A proline, the second of a back-to-back pair, sat in a loop at the heart of this site on a bacterial gamma carbonic anhydrase family protein. Glutamate-bearing loops lay to one side, and a strand carrying valine and basic residues to the other. The binder was a 71-residue miniprotein built around β-strands. All structures and binding effects described here came from calculation, and none was measured.

Target sequence: MTVMAFEGMVPRIPASVTLMPGSVVVGDVELGEGCSVWFNTVVRGDVNWIRIGNNTNIQDGAVLHVTNGAAPLRIGNGVTIGHLAMLHGCTVENHCLIGMHATVLDGAIIGEESLVAAGAVVLENTIVPPRSLVAGVPAKVRRSLSDEEVANLHRSEGNYIEYCRRFAADSAILPGRPTGEDD

Starting binder, the first baseline: MRKRLLKMVKFKDDKGRRVDVSFADYDGNGKADRVYVLIEEDVLMFELDENDNIKSVRFQYGGKTKLVKDD

Co-folded model of the target and the binder:
Amino acid sequence: MTVMAFEGMVPRIPASVTLMPGSVVVGDVELGEGCSVWFNTVVRGDVNWIRIGNNTNIQDGAVLHVTNGAAPLRIGNGVTIGHLAMLHGCTVENHCLIGMHATVLDGAIIGEESLVAAGAVVLENTIVPPRSLVAGVPAKVRRSLSDEEVANLHRSEGNYIEYCRRFAADSAILPGRPTGEDD
Amino acid sequence: MRKRLLKMVKFKDDKGRRVDVSFADYDGNGKADRVYVLIEEDVLMFELDENDNIKSVRFQYGGKTKLVKDD
């Protein structure tokens, strides 16, 4: 993992945060307690700020960025940001799930406990009410989520807290390329 | 962690369209400062001040978002 200061701005990352190998965090970034930043994920608060709440997981290969002067990035508590998601200059409220490979653009507001479907493209300034399903290219609010669907969003948060515990307990970075047949 | 969604009311209008009205408290004072109306796939959002005056109104119709700000 790489943590970089930029123009005197130093990321604020509590000790309880998990940073996986290949992760990069730059500049004016605050992470809340218990967050996880997964393999090859980039969080770059260079030309504007990024604020992320507690227990949010940012999965492998995601990119979080901002627009100079116009669009900072705010992500709430217990949010799941799926593999390869692109979040740029938006607001994601508490306990949302951003599906893998989804794009969320400047000024979009994803209301709490909402689901952005995998591969969706949420255009600039899109408004998503709380507890909504959002899908498509370009994405639209399709309907409200059921109580069971909302419960699944909360389970995702808990799952990633547990995965971080398992990695801390029983994983290692190996020197060189391991193989099953070299010995 | 404080819940922001205070209340959601669901019904169908006189044309059978699904209508969801959501009341959210982003200021943390226990009163709604945002009200959302979802009619099928169309969204109307009101931002309210502490006296329940409308600060802004935003429309999202046919998947397009129009920003209308209160003067």

The first trial, E41→D + T65→E, was predicted to impair binding severely. The binder's loop residue E41 had lain against target V141 and formed a salt bridge with R142, while T65, on strand 6, had hydrogen-bonded to the backbone of target N125. The variant could not be placed reliably. Aspartate's shorter reach or the new charge at 65 might have been responsible.

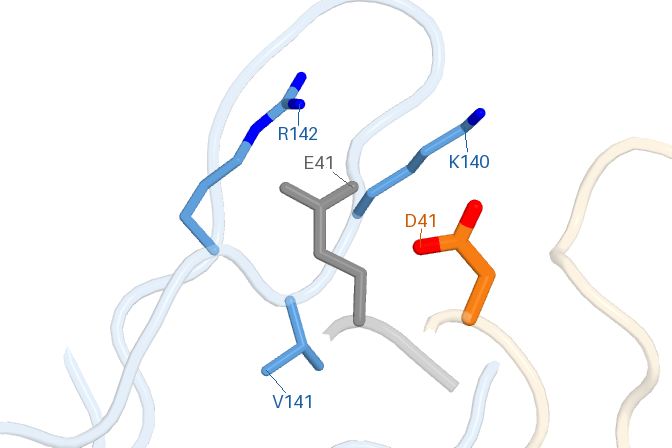
E41→D near target K140, V141 and R142, with the old side chain gray, the new one orange and target residues blue. In every panel, a dashed line is a polar contact in that particular model; the text counts only contacts that most of the models share.

K3→E + M45→Q was expected to help, and became the baseline. In the binder's N-terminal loop, K3 had sat near the like-charged target R131, but glutamate merely traded that for like charges at target E112 and E113. On strand 4, Q45 rested against target I127 as methionine had. The contacts offered no clear explanation for the gain.

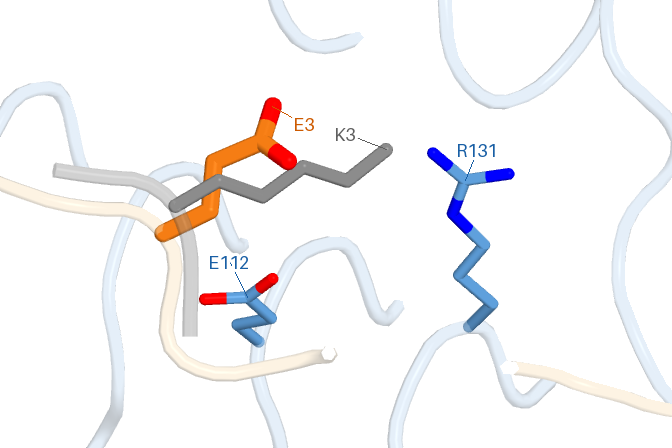
K3→E beside target E112 and R131.

The calculation strongly disfavored R4→I + D20→K, leaving the baseline in place. Binder R4 had formed a salt bridge with target E93 and a backbone hydrogen bond to E112, and D20, on strand 2, had hydrogen-bonded to target S144. No dependable complex emerged. Isoleucine has no polar side-chain group, and lysine reversed the charge beside a basic target strand, so either could have hurt.

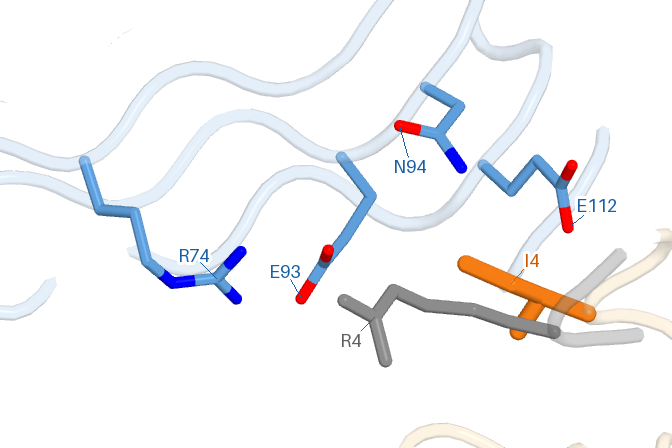
R4→I among target R74, E93, N94 and E112.

K10→N + R34→W was expected to hurt badly and was dropped. Binder K10, on strand 1, had hydrogen-bonded to target S144, whereas R34, on strand 3, had no steady partner on the target. The binding mode became uncertain. Asparagine may have been too short, or tryptophan may have disturbed the binder's own sheet.

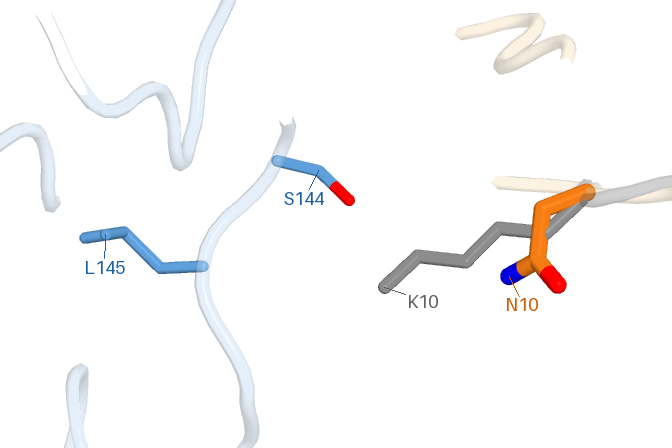
K10→N, laid onto the earlier pose, with target S144 and L145.

With R4→Q + E40→P, predicted binding fell sharply, and the baseline stood. Glutamine removed the charge that had paired with target E93, and the binder's loop residue E40 had only grazed target R142. No pose could be trusted. Proline restricts the backbone, so it might have distorted the loop carrying E41.

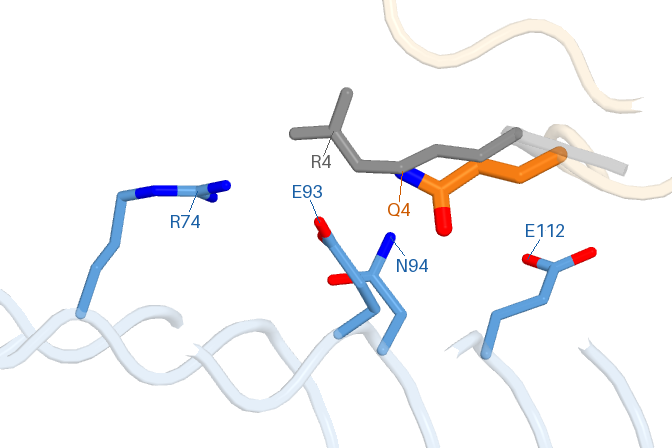
R4→Q with target R74, E93, N94 and E112.

L38→I + E40→Y was heavily disfavored and also set aside. Binder L38, on strand 3, had nestled against target V141 and R143, and the variant found no convincing placement. Isoleucine is equally hydrophobic but branches closer to the backbone, which suggested a shape requirement, although the bulky tyrosine at 40 could not be excluded.

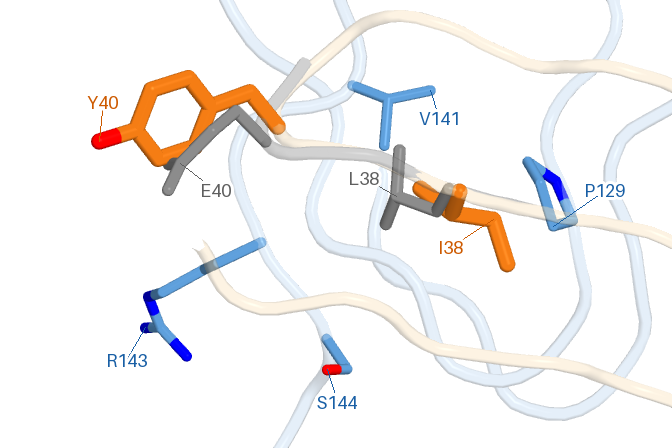
L38→I + E40→Y near target P129, V141, R143 and S144.

Y26→K + Q45→M was predicted to impair binding greatly and was not kept. The binder's loop residue Y26 had leaned on target E93, and Q45 on I127, but the new arrangement was unresolved. Since methionine at 45 had been compatible with the starting complex, losing the aromatic ring seemed the likelier cause, even though lysine could in principle pair with E93.

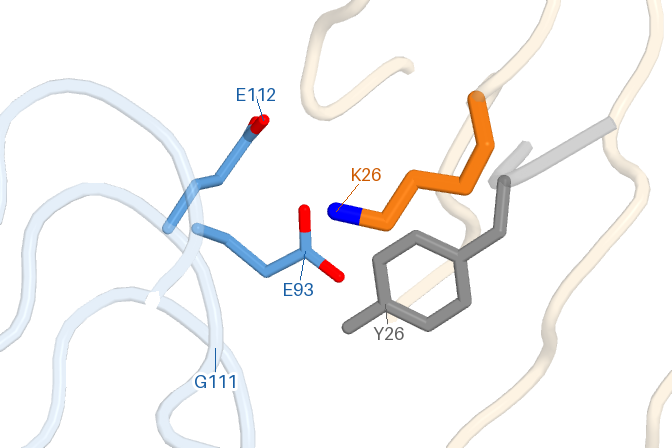
Y26→K beside target E93, G111 and E112.

The calculation favored R4→S + Y36→F, which became the baseline. Serine gave up the salt bridge to target E93 but escaped the like-charged R74, kept the backbone bond to E112 and added a side-chain hydrogen bond to it. On strand 3, F36 covered target I127, P129 and P130 as tyrosine had, a nonpolar patch with little obvious use for a hydroxyl. Binder K10 also gained a bond to the backbone of target L145. Neither change could be credited alone, but arginine at 4 was evidently dispensable.

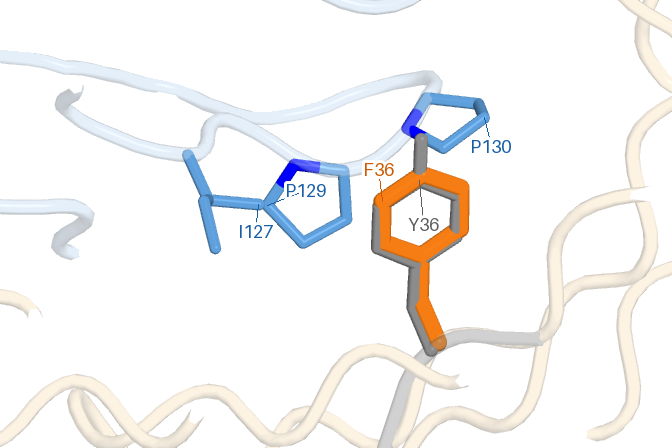
Y36→F against target I127, P129 and P130.

L38→A + E41→Q was expected to hurt considerably, so the baseline held. Alanine removed most of the side chain that had met target V141 and R143, and glutamine removed the charge that had paired with R142. Weakening both holds on the same target strand plausibly explained why no reliable complex formed.

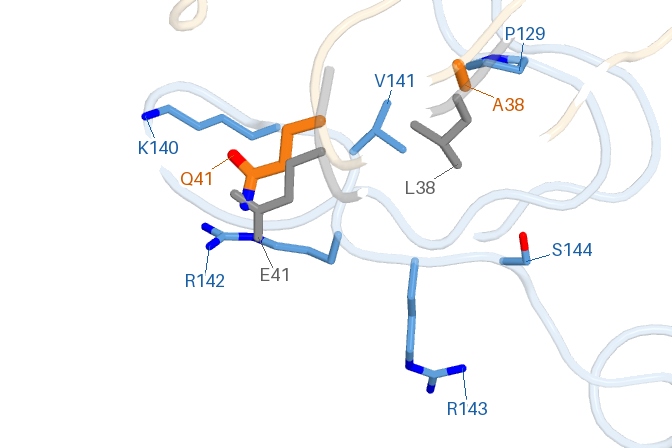
L38→A + E41→Q with target P129 and K140 through S144.

A large predicted loss of binding followed R18→W + A24→L, which was discarded. Both lay on binder strand 2, where R18 had hydrogen-bonded to the backbone of target R142 and A24 had just brushed P130. The variant's position was uncertain. Tryptophan probably could not reproduce arginine's bond, and leucine may have crowded the proline.

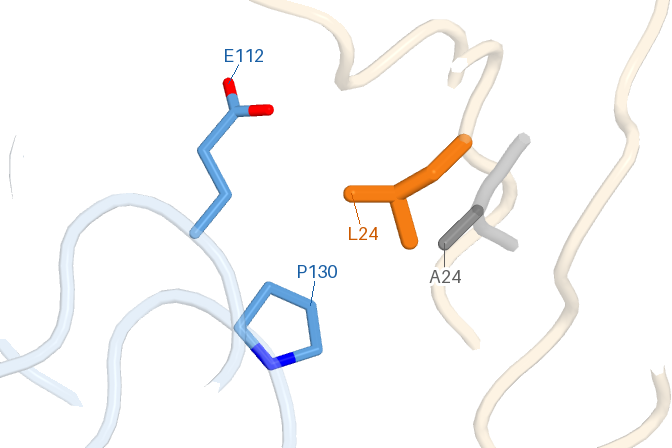
A24→L near target E112 and P130.

Y26→V + L38→Q was strongly disfavored and went no further. Binder Y26 had by then spanned target E93 and I109, a reach valine could hardly match, while glutamine put a polar amide where leucine had met target V141. With no credible pose, the two effects could not be separated.

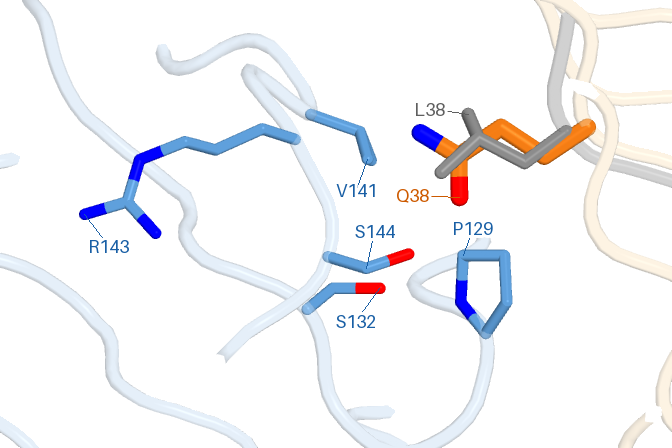
L38→Q among target P129, S132, V141, R143 and S144.

E3→H + E40→Q was predicted to leave binding about the same, and the baseline was retained. Binder E3 had hydrogen-bonded to target H95 while sitting near the like-charged E112. Histidine bonded to E112 instead, perhaps an even exchange. Q40 skimmed target R142 just as glutamate had, suggesting that the charge at 40 mattered little.

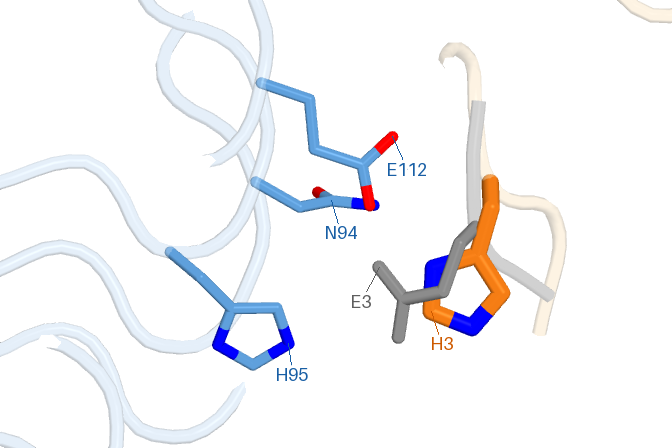
E3→H with target N94, H95 and E112.

Y26→M + E41→D was expected to hurt markedly and was rejected. Methionine preserved the contacts with target E93 and I109, but D41 lost the R142 salt bridge and scarcely reached V141. Binder L38 also lost target R143, and K10 its bond to L145. That loosening along the target strand pointed toward the shortened acid, without clearing methionine.

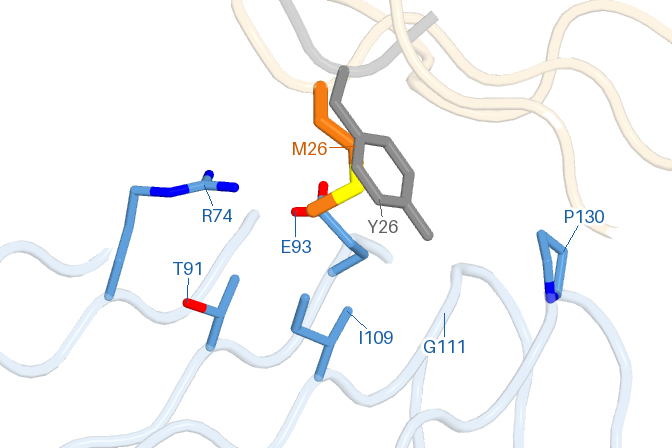
Y26→M amid target R74, T91, E93, I109, G111 and P130.

The calculation went heavily against L38→F + E40→K, and the baseline stayed. No trustworthy complex remained to inspect. The ring may have been too large for leucine's place against target V141 and R143, and lysine brought a positive charge near R142. Smaller, differently branched, polar and larger replacements for L38 had now all fared poorly, though always alongside another change.

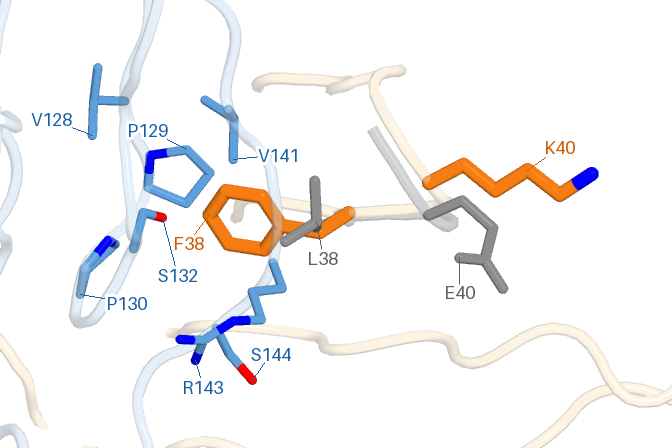
L38→F + E40→K, laid onto the earlier pose, with target V128, P129, P130, S132, V141, R143 and S144.

E41→D + Q45→H was predicted to impair binding substantially and was not carried forward. H45 still touched target I127, but D41 left V141 and R142 for a salt bridge with K140. Again binder L38 lost target R143 and K10 lost L145. The recurrence suggested that glutamate's extra methylene helped hold this edge in position, and that a different salt bridge was no substitute.

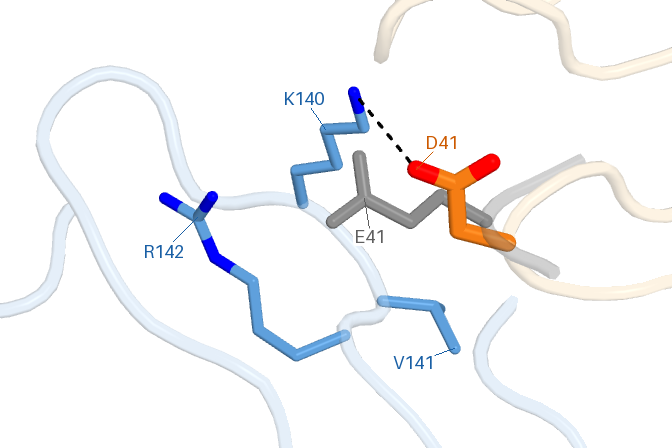
E41→D beside target K140, V141 and R142.

E3→K + L5→F was predicted to improve binding and became the baseline. Lysine gave up the bond to target H95 but removed the like charge near E112, which it touched only lightly. In the same binder loop, F5 kept leucine's backbone bond to E112 and its contacts with P130 and R131, and also lay against E112. Binder S4 gained a hydrogen bond to target E93, while S22 lost contact with P130. Since the earlier move away from K3 had also accompanied a gain, the broader ring was the more appealing explanation, though it was not tested alone.

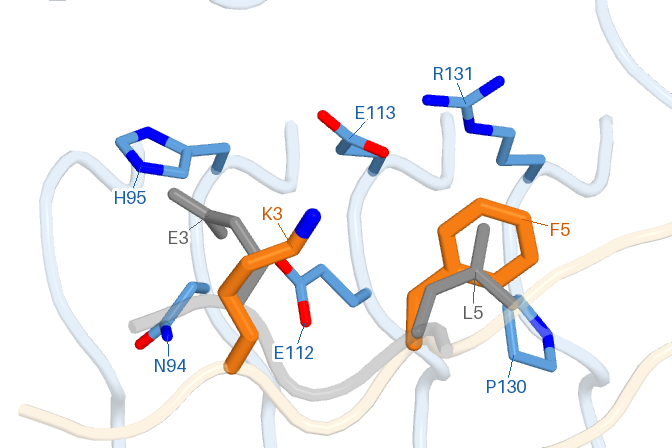
E3→K + L5→F with target N94, H95, E112, E113, P130 and R131.

F59→L + G62→D made little difference to predicted binding, so the baseline remained. Position 59, on binder strand 5, had no steady target contact with either side chain. Loop residue G62 had hardly touched target K140, and aspartate formed a salt bridge with it. An exposed ion pair often gains little over hydration, which may explain the flat result.

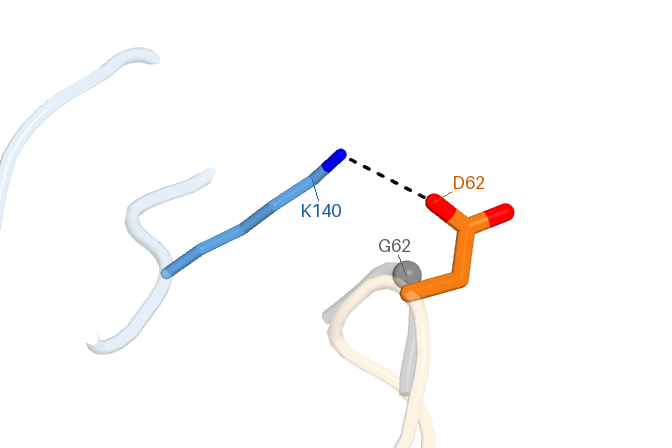
G62→D beside target K140.

E40→V + V43→L was expected to hurt a great deal and was dropped. V40 still only brushed target R142. On binder strand 4, V43 had fitted against both target P129 and V141, whereas leucine kept only P129, and binder R58 lost I127. The longer side chain may have shifted the sheet off its seat.

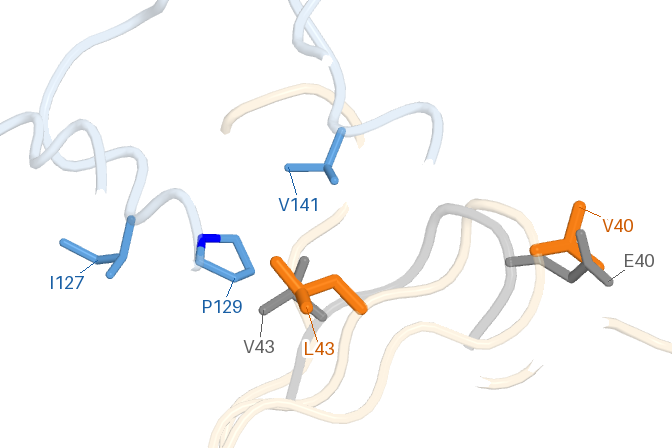
E40→V + V43→L near target I127, P129 and V141.

The best design was therefore the one from the E3→K + L5→F trial, with a confidently modelled interface and far better predicted binding than the start. Its net changes were R4→S + L5→F + Y36→F + M45→Q, position 3 having returned to lysine.

Final binder: MRKSFLKMVKFKDDKGRRVDVSFADYDGNGKADRVFVLIEEDVLQFELDENDNIKSVRFQYGGKTKLVKDD

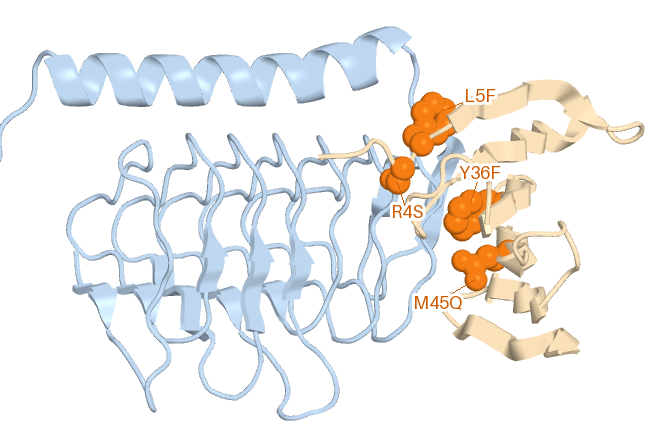
The final complex, with the target pale blue, the binder pale orange and side chains that differ from the start as orange spheres.

Overall, the predictions favored closely fitted nonpolar cover for target I127, P129, P130 and V141, supplied by binder F5, F36, L38 and V43, with Q45, R58, Q60 and T65 also surrounding I127. At the acidic edge, they favored a small hydrogen-bonding serine at binder position 4 for target E93 and E112, and retained Y26 over E93 and I109. Along the basic strand, they favored a full-length glutamate at 41 for target R142, with binder R18 bonding to that residue's backbone and K10 and D20 to target S144. Binder positions 3, 59 and 62 appeared tolerant, and an added salt bridge to target K140 brought no evident gain. Because changes always came in pairs, these assignments remained inferences, but the calculations argued against shortening or neutralizing E41, reshaping L38, enlarging V43 or giving up the ring at 26.